User: The target is a DUF370 domain-containing protein from Caldanaerobius: MFLHLVETKDIALKDVIAILDIDSFNNAECNIELLRHALINGRVEKLSDEESKSVIIANVDGKQVVYFSPFSSITLYKRAYIVDELNIL

The starting nanobody, numbered sequentially: EVQLVESGGGLVQAGDSLRLSCTASGRLSGNRVSAWFRQAPGKEREFVSVIIWSIGLIDYADSVRGRFSISADSAKNTVYLQMNSLKPEDTAVYYCAVLDSRIANLPELLKNMEHWGQGTQVTVSS

The predicted pose of the binder on its target:
Amino acid sequence: MFLHLVETKDIALKDVIAILDIDSFNNAECNIELLRHALINGRVEKLSDEESKSVIIANVDGKQVVYFSPFSSITLYKRAYIVDELNIL
Amino acid sequence: EVQLVESGGGLVQAGDSLRLSCTASGRLSGNRVSAWFRQAPGKEREFVSVIIWSIGLIDYADSVRGRFSISADSAKNTVYLQMNSLKPEDTAVYYCAVLDSRIANLPELLKNMEHWGQGTQVTVSS
Repeated sequence: MFLHLVETKDIALKDVIAILDIDSFNNAECNIELLRHALINGRVEKLSDEESKSVIIANVDGKQVVYFSPFSSITLYKRAYIVDELNIL
Repeated sequence: EVQLVESGGGLVQAGDSLRLSCTASGRLSGNRVSAWFRQAPGKEREFVSVIIWSIGLIDYADSVRGRFSISADSAKNTVYLQMNSLKPEDTAVYYCAVLDSRIANLPELLKNMEHWGQGTQVTVSS
């Protein structure tokens, strides 16, 4: 199962740790430290030139990866929940 | 073309403060990475501080953390390095550098800086 982020970037749902609203991300000191560690030891990527609205925190093969996305966290959560339609409950 | 001009260097005593400026001519993108490096005589150029504008992140070399701070004035296309509690070991030529990138892996960014200033001398006497 993959989450579509932008035209050229998908991520496996199993690798996603959190999808945060940008303001919520910026208000927590622990997220600043997480961002620093990902910058040095992993990867941080801004997905678009547009203003970022959400932050995706992931662990891909043991590395921290952080994406800054132009889509809202609500939009990304809706994309992630499309799979629930395949699992009729 | 992007040109970078450093200023604010000089001769000071240990414990003093200096503020370096790096002013860019030309247009810089919102995805710029701005950094300060320094090179002491007989040594390799070393990283001092970075600001990654696209994600709003600032970082420092361990040797200057807590003493130096990087800041910026976007309206003036200027990046500053405030250097407090200077030590003789801080004596070096200080360079500013800029790269346009949306991808931030710090070792890669520091290797690939595109535009460099001419440098400004900082000398700290004991």

Model: All structures and binding effects here are computed predictions, not experimental measurements.

User: True or false: D59->K + R102->W in the nanobody would favor binding.

Model: False; predicted binding is far weaker. Binder D59 and R102 originally form salt bridges with target R36 and D49, respectively. The variant has no reliable pose, but removing both bridges and putting lysine near arginine plausibly hurts.

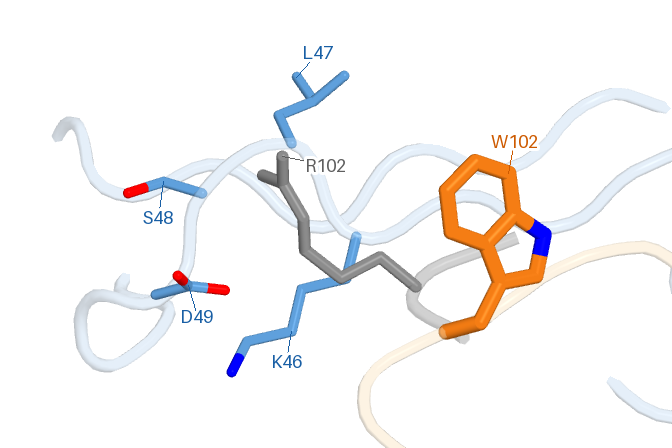
R102->W laid onto the earlier pose, with the old side chain gray, the new orange, and target K46, L47, S48 and D49 blue. In every panel, a dashed line is a polar contact in that particular model; the text follows the consensus of the predictions, so the two can differ.

User: How's binding affected by I58->F + R102->H?

Model: Very negatively, the predictions say. Binder I58 only grazes target R36, while histidine, shorter and mostly neutral, probably cannot replace R102's salt bridge. The new contacts are uncertain.

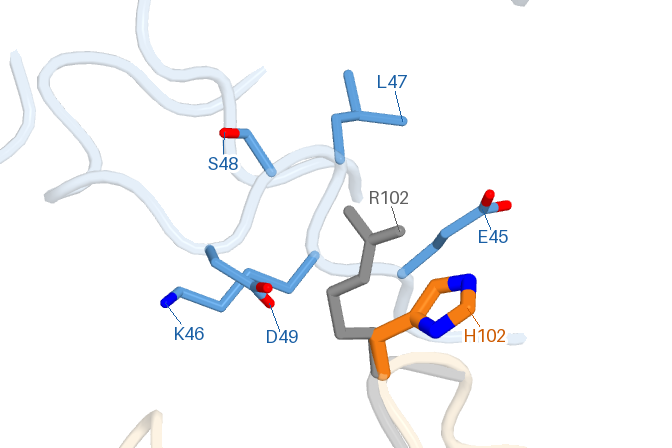
R102->H beside target E45 through D49.

User: How would you describe the impact of D59->W + R102->Y?

Model: Strongly negative, as modelled. Aromatic rings replace the charged partners of target R36 and D49. Lost charge pairing is a likely cause, though no dependable pose confirms it.

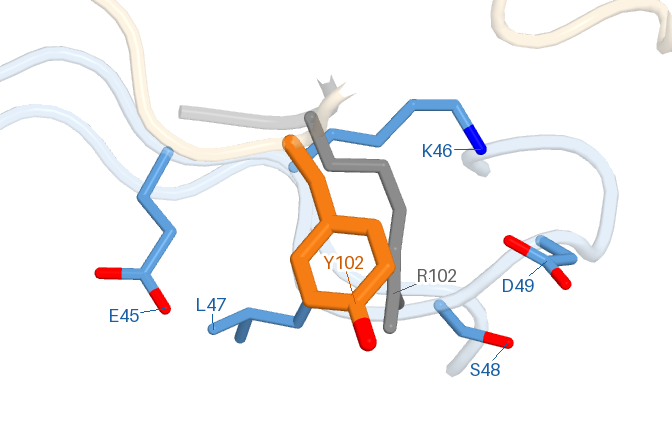
R102->Y beside target E45 through D49.

User: Would L57->I + L106->N be expected to raise or lower binding?

Model: Lower it sharply, most likely. Both binder leucines rest against target L39, and L57 also meets target L35. The variant cannot be placed confidently; earlier branching and a polar amide may suit this greasy helix face poorly.

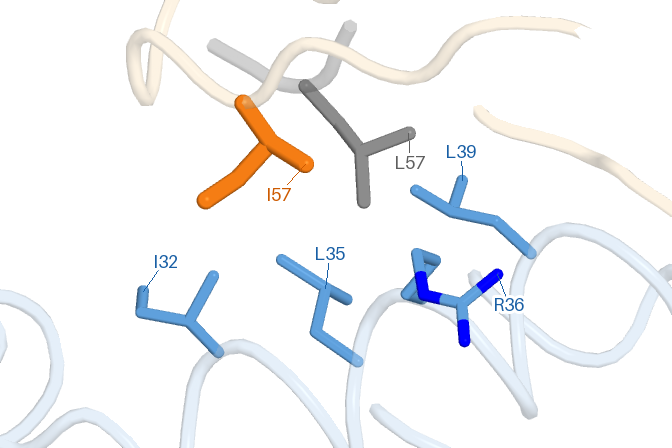
L57->I with target I32, L35, R36 and L39.

User: Describe how the I103->V + A104->L variant binds compared with the start.

Model: It is predicted to bind more tightly, and becomes the working design. Binder V103 keeps contact with target E45 but leaves R43. L104, like alanine, touches target V44 and hydrogen-bonds to its backbone, while binder P107 newly meets target I40. Leucine may bury more hydrophobic surface, but neither change is isolated.

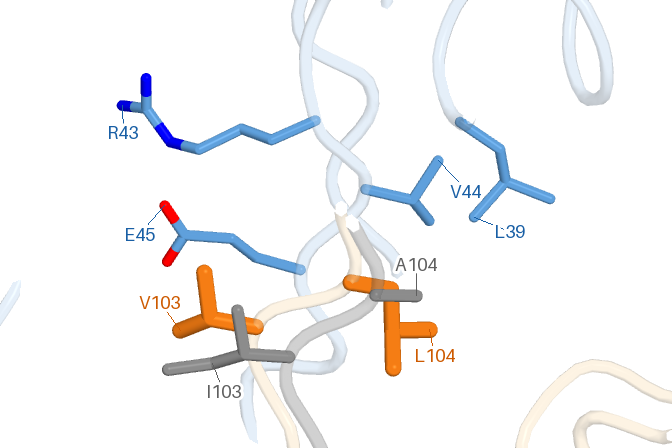
I103->V + A104->L with target L39, R43, V44 and E45.

User: True or false: relative to the working design, R102->I + L106->R would favor binding.

Model: False; it is predicted to disfavor binding. I102 keeps the backbone bond to target K46 but loses the D49 salt bridge and the packing against K46 and S48. R106 adds target I40 and binder I58 gains a hydrogen bond to target R36, apparently too little compensation. Binder I55 and L57 also lose hydrophobic contacts.

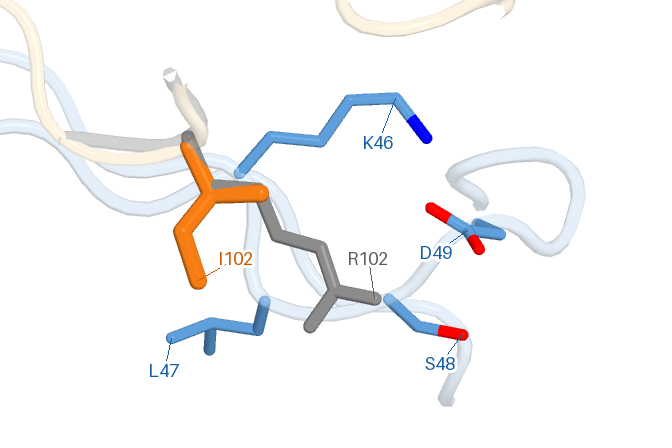
R102->I beside target K46 through D49.

User: How's binding affected by L104->A + P107->K?

Model: Very negatively, in the model. A104 retains the backbone bond to target V44 without packing against it, and K107 gives up proline's contact with target I40. Binder V103 regains target R43, but the lost nonpolar contact probably matters more.

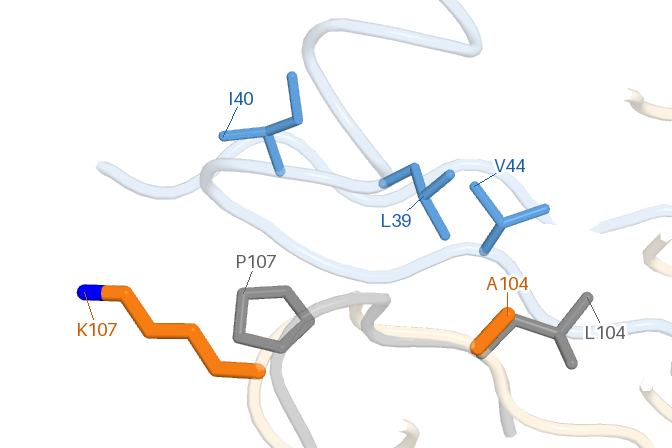
L104->A + P107->K with target L39, I40 and V44.

User: How would you describe the impact of V103->I + P107->K?

Model: Negative, by prediction. I103 loses target E45, and K107 only brushes target I40. Although binder S54 and L104 gain contacts, N31 loses its hydrogen bond to target D49 and R102 its hold on target K46, suggesting the loops shift.

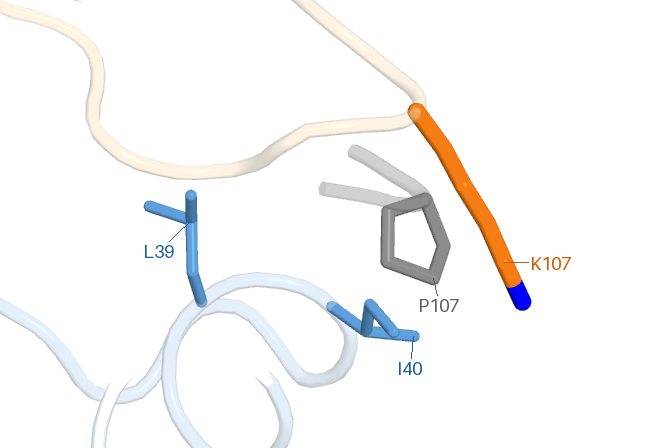
P107->K near target L39 and I40.

User: Would I52->V + L106->R raise or lower binding?

Model: It is expected to lower it. The shorter V52 no longer reaches target L39, and binder I55 loses target L35. R106 preserves leucine's contacts with target L39 and adds I40, so thinner packing or a charge on this hydrophobic patch could be responsible.

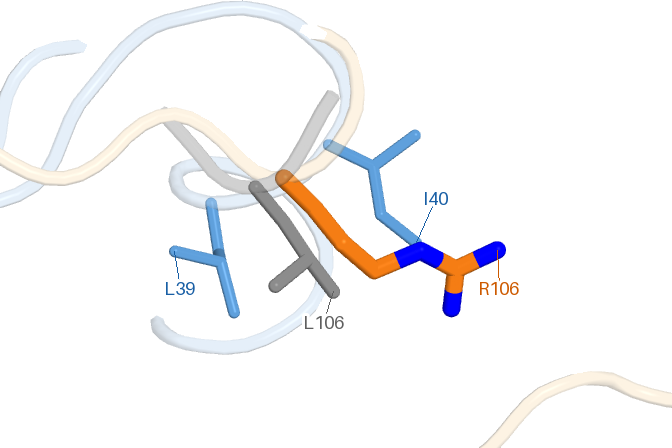
L106->R near target L39 and I40.

User: Describe how the R102->E + P107->F variant binds compared with the working design.

Model: Far more weakly, as predicted. Glutamate might repel target D49, which arginine attracts, and phenylalanine replaces the compact proline against target I40. Without a trustworthy pose, the cause stays uncertain.

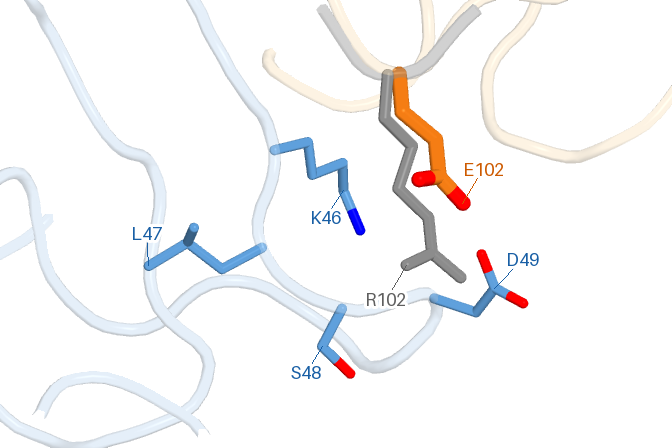
R102->E beside target K46 through D49.

User: True or false: R102->S + L104->I would favor binding.

Model: False; computed binding falls steeply. Both backbone bonds, to target K46 and V44, survive. However, S102 loses arginine's packing and its bridge to target D49, while I104 packs against target L39 instead of V44. Backbone pairing alone seems insufficient.

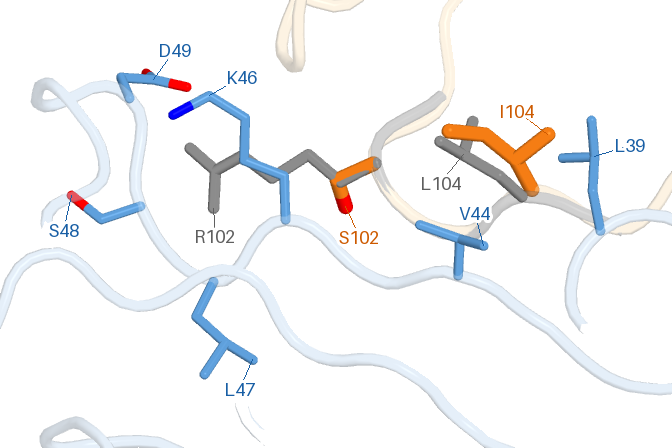
R102->S + L104->I with target L39, V44 and K46 through D49.

User: How's binding affected by I52->M + L57->V?

Model: Positively, in the predictions, and this becomes the working design. M52 leaves target L39 and only skims V44 and K46; V57 keeps target L39 and trades L35 for F68. Binder I55, D59 and R65 gain packing against target K46, L39 and R36, respectively, while I55 loses target L35 and L104 stops packing against target V44. The benefit may come from this broader resettling.

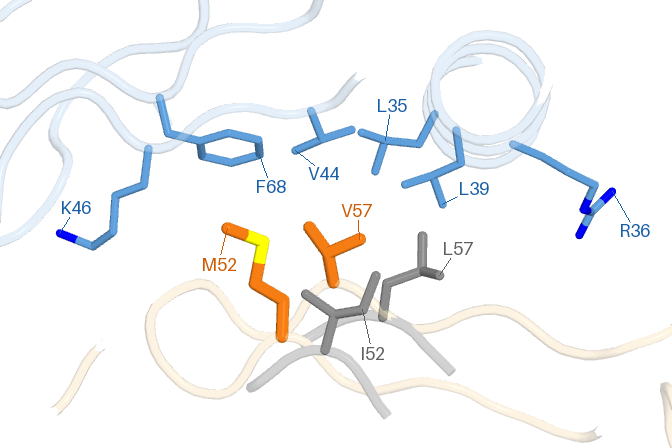
I52->M + L57->V with target L35, R36, L39, V44, K46 and F68.

User: How would you describe the impact of V103->F + L104->F?

Model: Strongly negative, as computed. F103 keeps target E45 but drops R43, which valine touches in the working design. F104 adds packing against target V44 and binder M52 reaches target L39, yet V57, D59 and R65 lose their recently gained contacts. Two bulky rings may displace the neighboring surface.

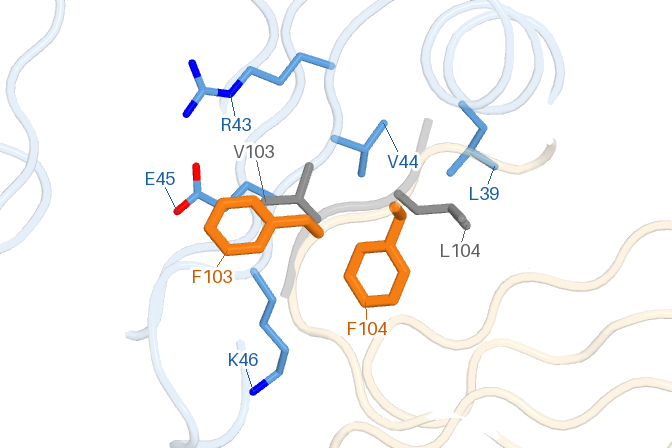
V103->F + L104->F with target L39 and R43 through K46.

User: Would G30->S + I58->T raise or lower binding?

Model: Neither; predicted binding is about the same, so the working design stays. Neither original residue holds a steady target contact. S30 merely grazes target D49, and T58 remains unengaged.

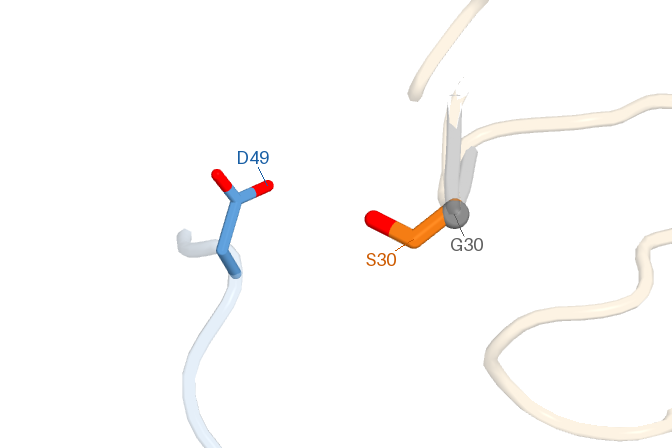
G30->S near target D49.

User: Describe how the N31->H + P107->I variant binds compared with the working design.

Model: More weakly, according to the model. H31 keeps the hydrogen bond to target D49 and adds packing there, while I107 touches target I40 as proline does. These contacts don't explain the decline.

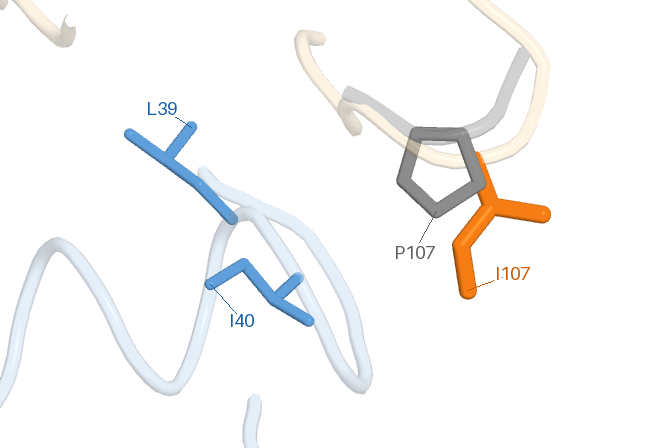
P107->I near target L39 and I40.

User: True or false: N31->K + L104->M would favor binding.

Model: False; expected binding is much weaker. Despite its complementary charge, K31 loses asparagine's hydrogen bond to target D49 and forms no salt bridge. M104 keeps its backbone bond but shifts its packing from target L39 to V44, and binder I55 loses target K46. Either change could be responsible.

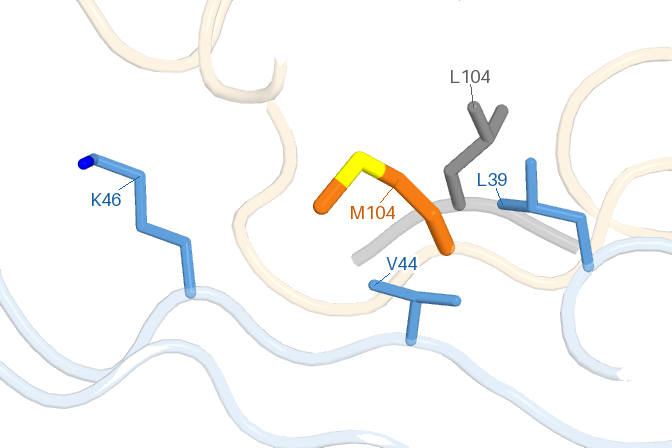
L104->M with target L39, V44 and K46.

User: How's binding affected by D59->S + N105->D?

Model: Very negatively, by prediction. S59 still touches target L39 but cannot form the salt bridge with R36. D105 exchanges a hydrogen bond to target G42's backbone for packing against R43, perhaps because aspartate lacks asparagine's donor group. Binder V57 and P107 also lose target F68 and I40, respectively.

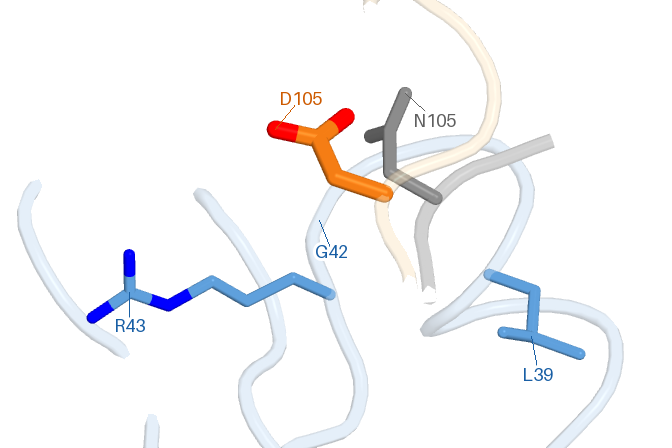
N105->D with target L39, G42 and R43.

User: How would you describe the impact of I55->T + L106->F?

Model: Negative, as modelled. T55 retains isoleucine's contacts with target K46 and F68. F106 keeps target L39 and reaches I40, but binder P107 loses that same residue and N105 loses its bond to target G42. The ring may crowd its neighbors, though threonine's polarity could also contribute.

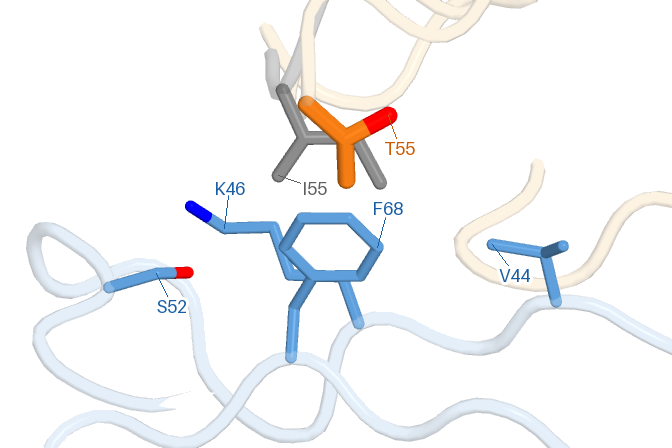
I55->T with target V44, K46, S52 and F68.

User: Which design comes out best, and what does this target want?

Model: The best carries I52->M + L57->V + I103->V + A104->L: EVQLVESGGGLVQAGDSLRLSCTASGRLSGNRVSAWFRQAPGKEREFVSVIMWSIGVIDYADSVRGRFSISADSAKNTVYLQMNSLKPEDTAVYYCAVLDSRVLNLPELLKNMEHWGQGTQVTVSS

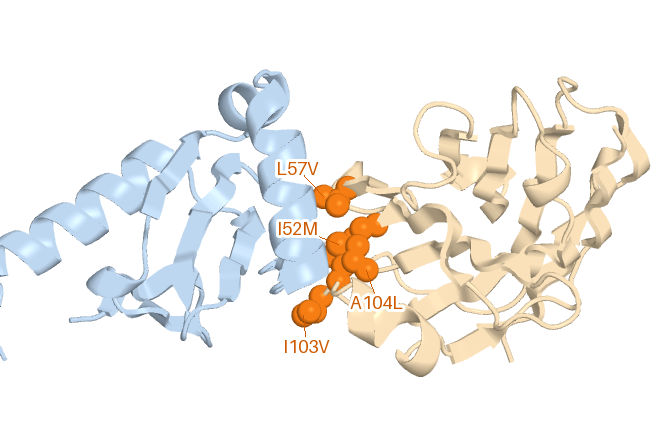
The final complex, with the target pale blue, the binder pale orange and the changed side chains as orange spheres.

It is predicted to bind far better than the start, with moderate confidence in its interface. Because the changes come in pairs, preferences at single positions are inferences.

The predictions favor a CDR3 loop whose backbone at 102, 104 and 106 hydrogen-bonds to target K46, V44 and L39. Around it, they favor arginine at 102 and asparagine at 31 for target D49, aspartate at 59 for target R36, and asparagine at 105 for target G42.

Elsewhere they favor moderately sized nonpolar side chains: binder V103 against target R43 and E45, L104 and L106 against target L39, P107 against target I40, and I55 and V57 against target F68, with binder M52 accompanying V57. They disfavor variants that remove either salt bridge, put aromatic rings at binder 103, 104 or 106, put polar or charged residues at 106, or replace P107.